Substitutions in a minibinder against a Pseudomonas LytTR domain

The binder covers a surface formed by several strands, their neighboring loops and a short helical stretch of its target, a LytTR family DNA-binding domain-containing protein from Pseudomonas. Hydrophobic and aromatic side chains lie here among charged ones. All structures and binding outcomes described below are computational estimates, and none has been measured.

Target sequence: MQILVIKAEEHYVRITTSRGEELVLYRFSNALADVAEEDGSRVHRSYWVRRCAVVSRRTHGKNMELLMSNGVVVPVSRCYHELVNKMVRVQG

Starting binder sequence: SLSEALRRILRRSAARIARDPEDSRVLYPFMAGLASGRPSRAQLRAYWRRRGFSPDRAERLAREQLARGLGPEVAEEFYREYLRAFLEEQ

Predicted starting complex, target first:
């Protein structure tokens, strides 16, 4: 069971997989360290995503968002736009 | 089976809760309910209330966990690591 998305929620992180999600008492910065070796990236101050779980990228004006394989829509901060564009282009 | 990253997060979260005297006293019976894989909505709501969430947010979180929770594998991993850390603090 692989982590697909991590979202920061106050003192908790929301961790989602293909089977569902769980809210865990844990800091987002620590969660990022725990997934540092995984094939994924932080894409927003509050979101980390697994690369293979990105279905599509949508851009509207200055805003960018990702549709994840679990149906979650993830916003992309402007400072991550170039990284995300590269990440999605490798998939092909 | 759980990925290594997920196991690490659950282990470290559980150990942190086990080391906090207030969390340990208040949340241990509730954590055992989660570990059994059959927590009630009322138990989940009470858990989130004890963690400082408003009544409305606690109810929403409880309903979401029942509908979309990861189930017994996560609960078992969390509970096992909680017990290990709690006993080491004795």
């Amino acid at each position: 069971m692989q982590i697909l998305v991590i979202k920061a929620e106050e003192h908790y992180v929301r961790i989602t997989t293909s089977r569902g999600e769980e809210l865990v008492l844990y800091r987002f910065s620590n969660a990022l360290a725990d997934v540092a070796e995984e094939d994924g990236s932080r894409v927003h101050r509050s979101y980390w995503v697994r690369r293979c779980a990105v279905v599509s990228r949508r851009t509207h004006g200055k805003n960018m968002e990702l549709l994840m394989s679990n149906g979650v829509v993830v916003p992309v901060s402007r400072c991550y736009h170039e990284l995300v564009n590269k990440m999605v282009r490798v998939q092909g | 089976s759980l990925s290594e990253a997920l196991r690490r997060i659950l282990r470290r979260s559980a150990a942190r809760i086990a080391r906090d005297p207030e969390d340990s006293r208040v949340l241990y019976p509730f954590m055992a309910g989660l570990a059994s894989g059959r927590p009630s909505r009322a138990q989940l709501r009470a858990y989130w209330r004890r963690r400082g969430f408003s009544p409305d947010r606690a109810e929403r979180l409880a309903r979401e966990q029942l509908a979309r929770g990861l189930g017994p594998e996560v609960a078992e991993e969390f509970y096992r690591e909680y017990l290990r850390a709690f006993l080491e603090e004795q």

The binder is a helical protein of 90 residues. Its first helix lies against target Ile3, Ile15, Tyr26 and Asp34, while its later helices reach target Tyr12, Glu21 and Glu22. Each mutant is made from, and compared with, the best design so far, called the reference, which is initially the starting binder. Substitutions always refer to the binder, and residues of the other chain are labeled as the target's.

The first mutant is Leu10Phe + Glu64Asp + Leu70Tyr. Leu10 in helix 1 grazes target Val24, Glu64 in helix 4 forms a salt bridge with target Arg14, and Leu70 in a loop rests on target Glu22. The calculation strongly disfavors the combination and gives no reliable complex. Two bulkier side chains may crowd the interface, and the shorter aspartate may fall short of the arginine, but these effects cannot be separated.

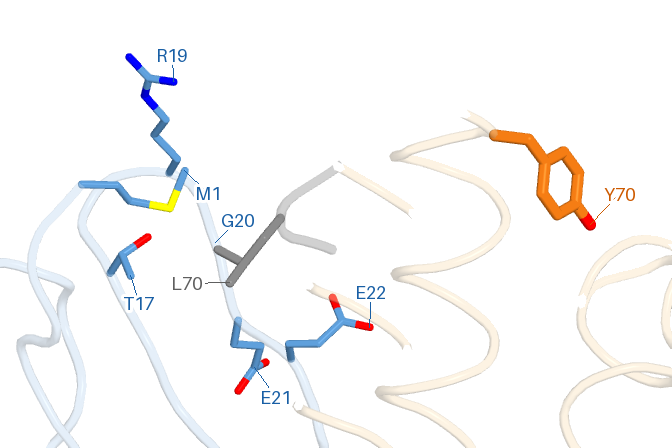
Leu70Tyr near target Met1, Arg19 and Glu22, with the old side chain in gray, the new one in orange and target residues in blue. Dashes in these pictures mark polar contacts in a single prediction; the text goes by what most predictions agree on, which may be fewer bonds.

Leu6Tyr changes a single helix 1 residue that sits against target Ile3 and Ile15. This mutant is much less likely to bind, by the model, and its position on the target is uncertain. An aromatic ring may be harder to seat than leucine in this version of the binder, although no contacts are available to show it.

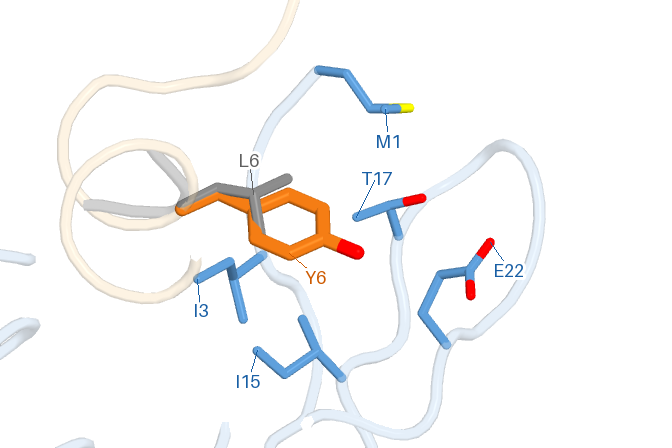
Leu6Tyr beside target Ile3, Ile15 and Thr17.

In Ser1Gln + Gln65Ala + Gln90Arg, only Ser1 has a steady contact to begin with, a hydrogen bond between its backbone and that of target Met1. Gln65 lies in helix 4 and Gln90 ends the chain. The result is a large predicted loss, with no dependable docking. The old contacts do not explain it, since glutamine could make the same backbone bond.

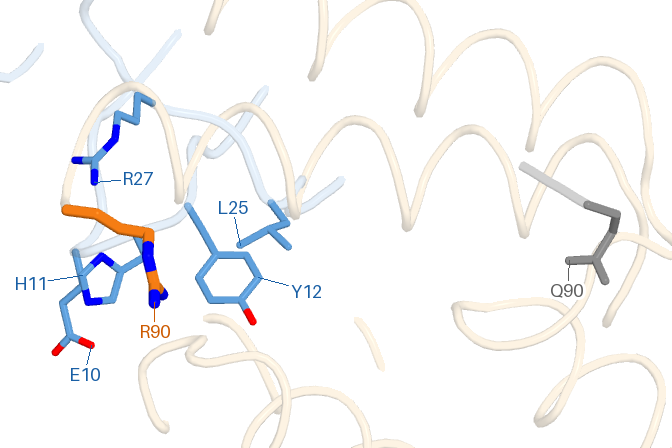
Gln90Arg with target Glu10, Tyr12 and Arg27.

Arg50Glu reverses a charge in helix 3, at a position with no lasting contact with the target. It comes out behind in the prediction, and the complex is poorly defined. Any cause is probably indirect, perhaps a less favorable overall charge opposite the target's many acidic groups.

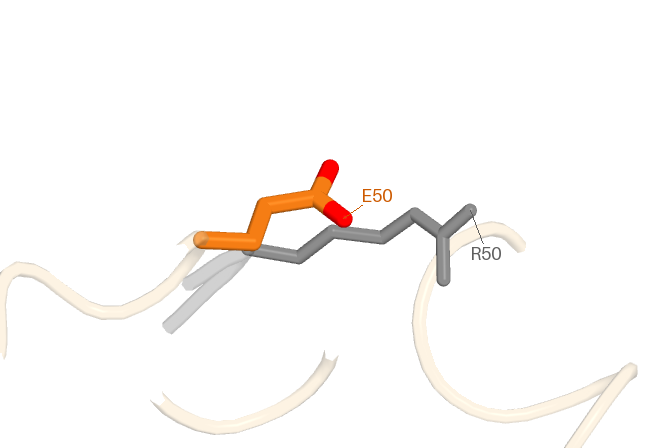
Arg50Glu, with no target residue close enough to be drawn.

Ser1Met + Leu6Tyr + Ser36Glu alters the residue that pairs with the backbone of target Met1, the leucine against target Ile3 and Ile15, and a loop serine with no steady target contact. The calculation favors this mutant, which becomes the reference. Binder Met1 keeps the backbone bond, Tyr6 touches both isoleucines and also reaches target Thr17, and Glu36 makes no steady contact. The wider coverage by the ring may help, yet Leu6Tyr alone was a large predicted loss. Its effect thus appears to depend on one or both companions, in a way the contacts do not reveal.

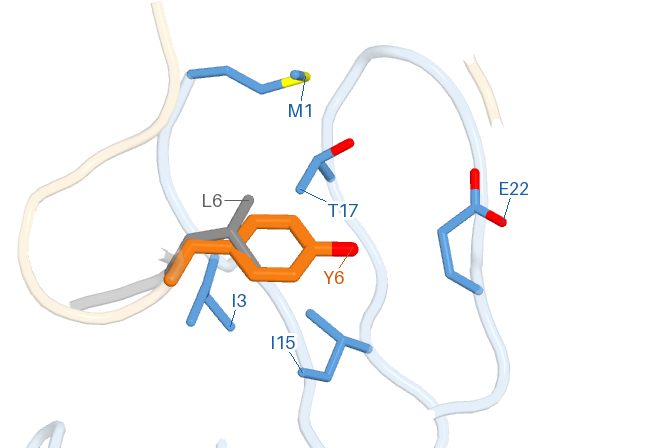
Leu6Tyr among target Met1, Ile3, Ile15 and Thr17.

Val74Glu replaces a small hydrophobic residue in helix 5 that leans on target Glu22. It is predicted to improve binding and is carried forward in the new reference. Glu74 lies against target Met1 and Arg19 and forms a salt bridge with the arginine, so a well-placed negative charge is a plausible reason for the gain. Elsewhere, new hydrogen bonds join binder Ser3 to the backbone of target Met1, binder Arg51 to target Tyr12, and the backbones of binder Arg68 and target Glu21. One from binder Gly71 to target Glu22 disappears.

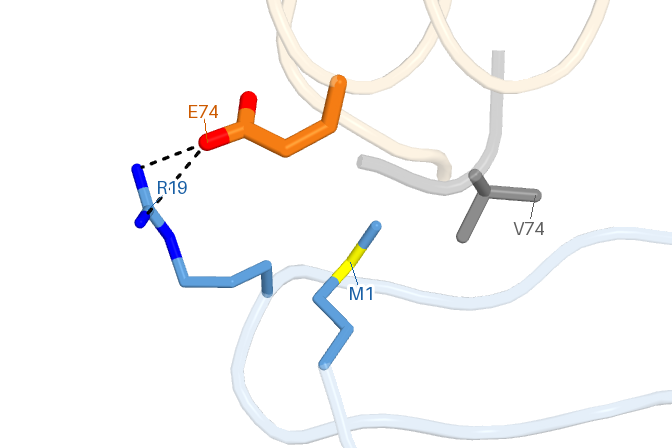
Val74Glu next to target Met1 and Arg19.

Next comes Leu61Phe + Arg68Leu + Tyr82Leu. Leu61 in helix 4 brushes target Leu23, and Tyr82 in helix 5 brushes target Val24 and Leu25. Arg68, also in helix 4, holds target Glu21 by a salt bridge and a backbone bond, though it sits near the like charge of target Arg14. The mutant falls far behind in the prediction and cannot be placed with confidence. Losing the salt bridge is a reasonable suspect, but the other substitutions may contribute.

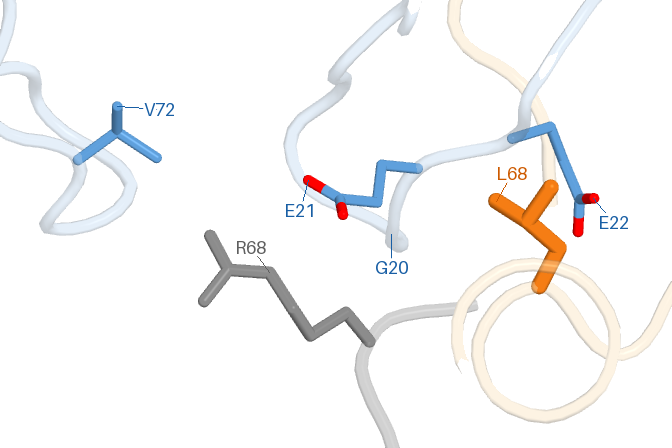
Arg68Leu near target Gly20, Glu21 and Glu22.

Phe78Gln puts a polar amide in helix 5 where a ring lies across target Glu22 and Val24. Binding is predicted to be greatly impaired, and no trustworthy arrangement emerges. Because the substitution stands alone, it suggests that the ring matters, either by covering the target valine or by supporting the binder's own fold.

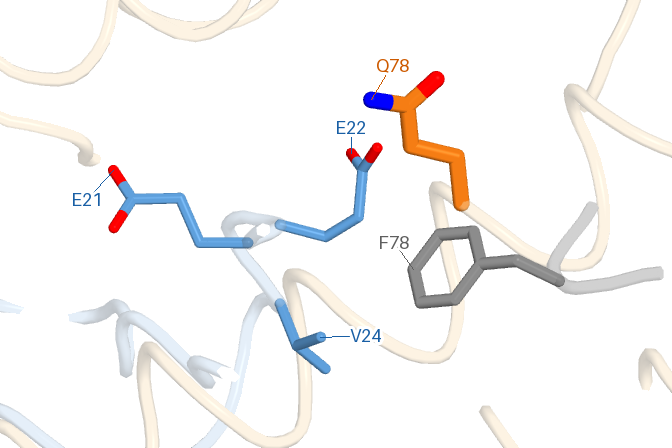
Phe78Gln with target Glu21, Glu22 and Val24.

Met1Ser + Tyr6Met + Phe78Leu restores the original serine opposite target Met1 and replaces two rings, one on target Ile3, Ile15 and Thr17, the other on target Glu22 and Val24. By the model, binding becomes far less likely and the docking uncertain. Both rings give way to hydrophobic residues, so shape may matter as well as greasiness, though undoing Ser1Met could also be responsible.

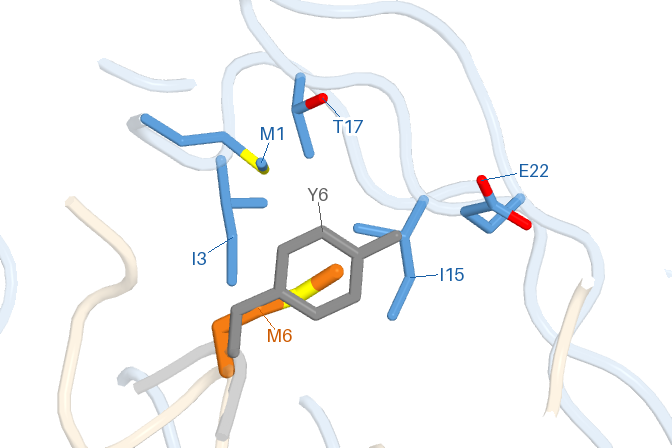
Tyr6Met beside target Ile3, Ile15 and Thr17.

Ser13Val affects a helix 1 serine that hydrogen bonds to the backbone of target Leu25 and touches target Tyr26. A large predicted loss follows, without a credible complex. Valine has no hydroxyl to make that bond, and its branched side chain probably fits poorly so close to the target's main chain.

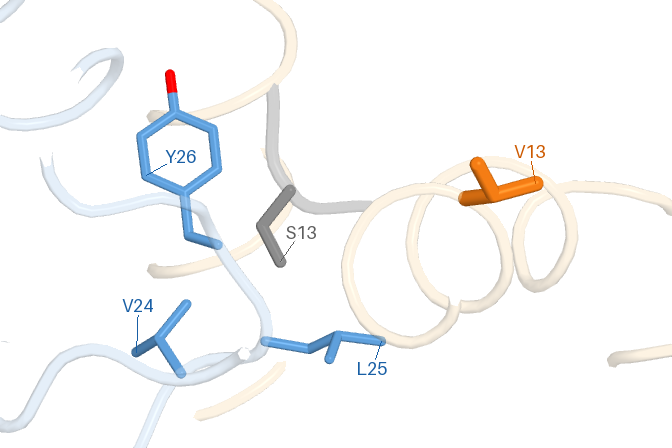
Ser13Val against target Val24, Leu25 and Tyr26.

Leu27Arg + Tyr47Leu + Leu61Met changes residues in helices 2, 3 and 4 that make only glancing contact with target Leu25, Tyr12 and Leu23, respectively. It is heavily disfavored by the calculation, which finds no settled placement. Such light contacts explain little. The residues may also hold the binder's helices together, a role for which a charged arginine would be ill suited.

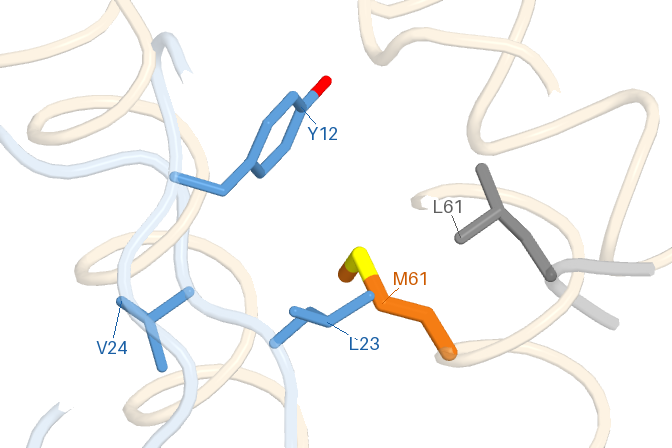
Leu61Met near target Tyr12, Leu23 and Val24.

In Leu2Phe + Arg16Leu + Glu74Lys, Leu2 in the opening loop touches target Met1, Arg16 in helix 1 lies near the like charge of target Arg27, and Glu74 pairs with target Arg19. The mutant comes out far behind in the prediction, with no reliable structure for the pair. Lysine would turn the attraction to target Arg19 into repulsion, which may outweigh any relief from removing Arg16, although neither substitution is tested alone.

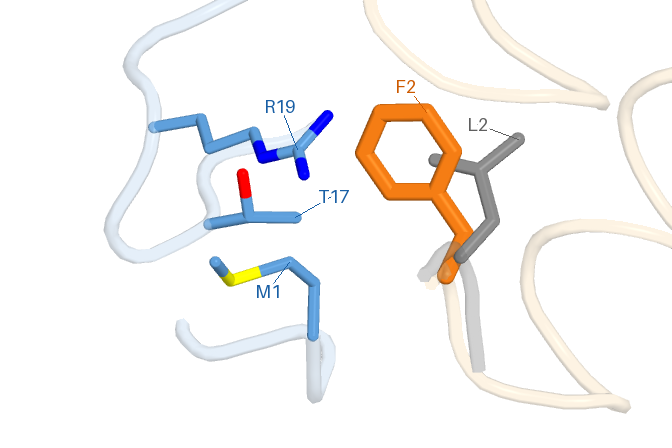
Leu2Phe with target Met1, Thr17 and Arg19.

Gln65Leu makes a helix 4 residue hydrophobic at a point where it just reaches target Glu22. The model rates binding as much less likely and leaves the complex unresolved. A polar side chain may suit the neighborhood of the glutamate better, but so faint a contact hardly accounts for the size of the effect.

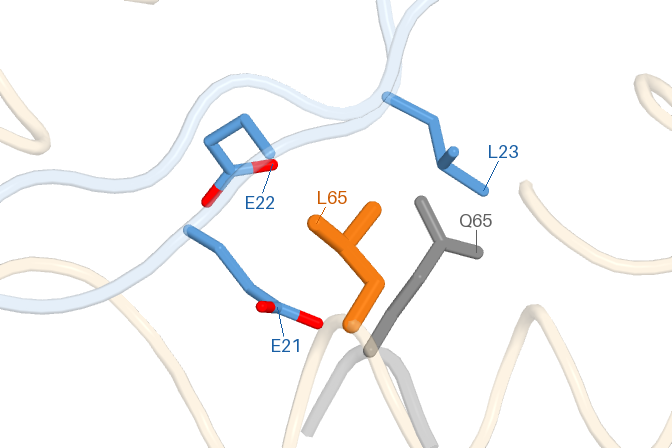
Gln65Leu beside target Glu21, Glu22 and Leu23.

Leu10Asn + Ser13Ala + Ile17Leu runs along one face of helix 1. In the reference, Leu10 rests on target Val24, Ser13 bonds to the backbone of target Leu25, and Ile17 meets the side chain of that leucine. The set is predicted to impair binding severely and yields no convincing docking. Alanine, like valine, lacks the serine hydroxyl, which fits a need for that bond. However, a polar asparagine against target Val24, or the reshaping at position 17, could also be costly.

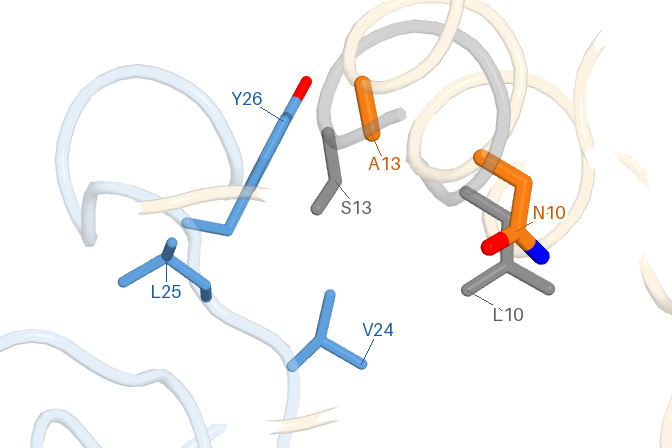
Ser13Ala and Leu10Asn near target Val24, Leu25 and Tyr26.

Ala5Glu lengthens a small side chain at the start of helix 1 that touches target Glu38. This brings a large predicted loss, and the binder's placement becomes doubtful. The likely reason is that it sets a negative charge beside another, in a space that may have little room for a longer residue.

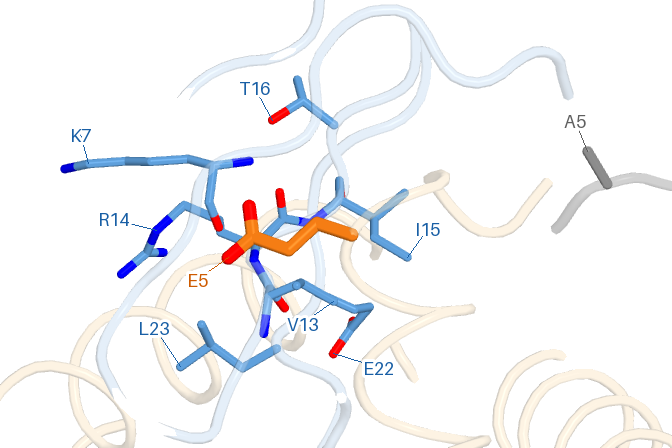
Ala5Glu shown with target residues including Arg14, Ile15 and Thr16.

Leu27Ala + Gln65Leu + Phe78Met combines changes at two light contacts, with target Leu25 and Glu22, and at the ring over target Glu22 and Val24. The calculation disfavors it by a wide margin and offers no dependable complex. Gln65Leu alone already gave a large predicted loss, so this mutant says little about whether methionine can stand in for Phe78.

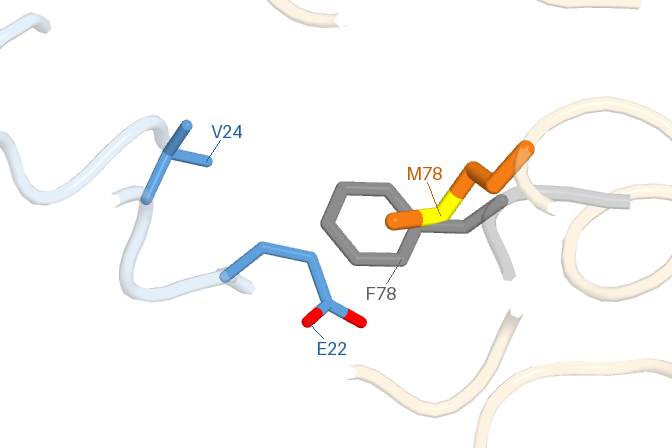
Phe78Met with target Glu22 and Val24.

Met1Val + Leu61Phe + Glu74Leu alters the residue paired with the backbone of target Met1, the leucine that skims target Leu23, and the glutamate bridged to target Arg19. It is far less likely to bind, by the model, although here the contacts can be read. Val1 keeps the backbone bond, Phe61 meets target Glu9 and Tyr12, and Leu74 lies on target Glu22, as the original valine did. Binder Glu73 takes up a salt bridge with target Arg19, and binder Phe53 touches target Glu10. Meanwhile, binder Trp48 leaves target Leu23, and the hydrogen bonds gained by Ser3 and Arg51 are lost. The pattern suggests a shifted interface whose new contacts do not make up for the old, with no single substitution clearly to blame.

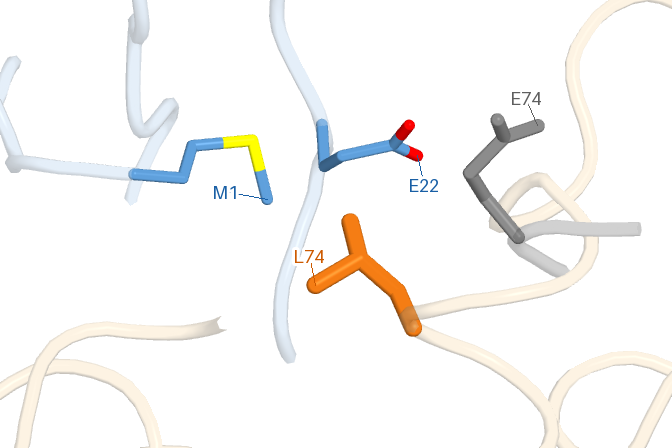
Glu74Leu near target Met1 and Glu22.

Tyr6Phe + Trp48Phe + Gln65Ala trims three side chains. Tyr6 covers target Ile3, Ile15 and Thr17, Trp48 in helix 3 spans target Tyr12 and Leu23, and Gln65 lies at the edge of target Glu22. The prediction puts this mutant far behind the reference and cannot position it reliably. Keeping both positions aromatic is not enough in this combination, where the missing hydroxyl, the smaller ring or the lost amide could each matter.

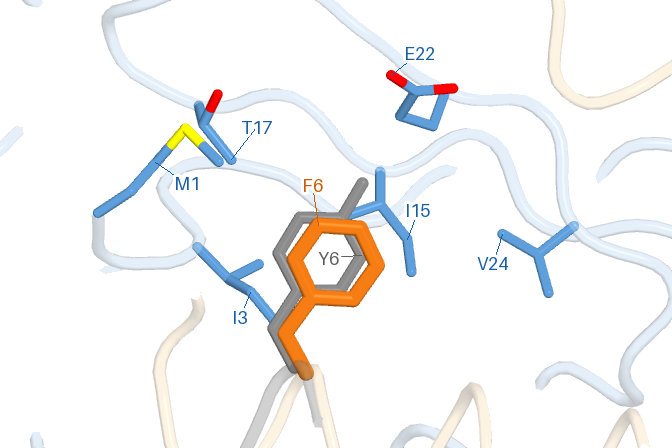
Tyr6Phe among target Ile3, Ile15, Thr17 and Val24.

Asp23Glu adds one methylene group to a helix 2 residue that only grazes target Leu25. The mutant comes out ahead in the prediction and becomes the reference. Glu23 now rests against the leucine, while the bond from the binder's Ser3 side chain to the backbone of target Met1 is lost. Since the charge is unchanged, the gain probably comes from longer reach, perhaps helped by glutamate's greater preference for helices.

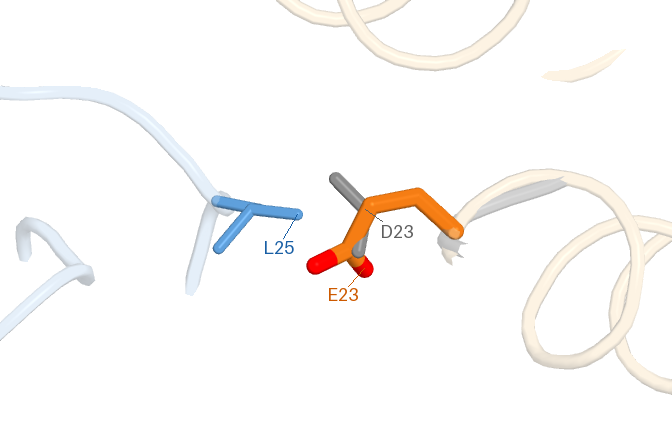
Asp23Glu beside target Leu25.

This mutant is the best design of the series. It carries Ser1Met + Leu6Tyr + Asp23Glu + Ser36Glu + Val74Glu, shows a large predicted gain over the starting binder, and has a confidently modeled interface.

Final binder sequence: MLSEAYRRILRRSAARIARDPEESRVLYPFMAGLAEGRPSRAQLRAYWRRRGFSPDRAERLAREQLARGLGPEEAEEFYREYLRAFLEEQ

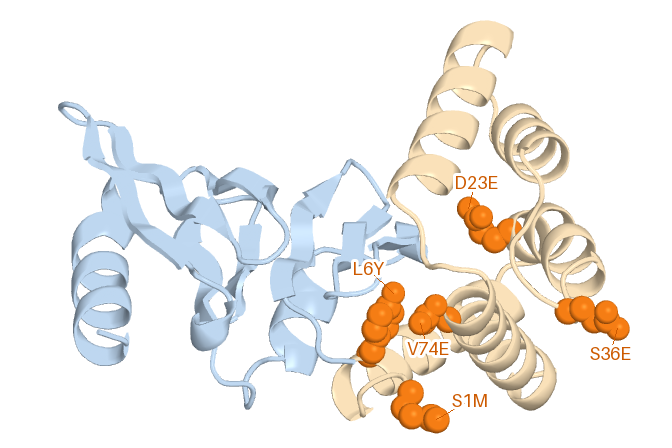
The whole final complex, with the target in pale blue, the binder in pale orange and side chains that differ from the start as orange spheres.

The predictions favor a binder that lays a closely fitted helix along this target. They prefer a small residue at binder position 5, beside target Glu38, and a serine at 13 to bond with the backbone of target Leu25. The best design also keeps hydrophobic Ile9, Leu10 and Ile17 against target Ile15, Tyr26, Val24 and Leu25. Tyrosine at 6 covers target Ile3, Ile15 and Thr17, but is favored only in the company of Ser1Met and Ser36Glu. Farther along the binder, the calculation prefers phenylalanine to glutamine at 78, over target Val24, and glutamate to aspartate at 23, against target Leu25.

Around these contacts, the predictions favor complementary charges, most clearly a glutamate at binder position 74 facing target Arg19. Binder Arg12 with target Asp34, binder Arg68 with target Glu21, and binder Trp48 across target Tyr12 and Leu23 also carry the modeled interface, though their separate contributions are untested. Changes to avoid, by the model, are an acid at position 5, valine at 13, a polar amide in place of the ring at 78, leucine at 65 and charge reversal at 50. The latter two show that even a residue with little or no target contact may not be free to change.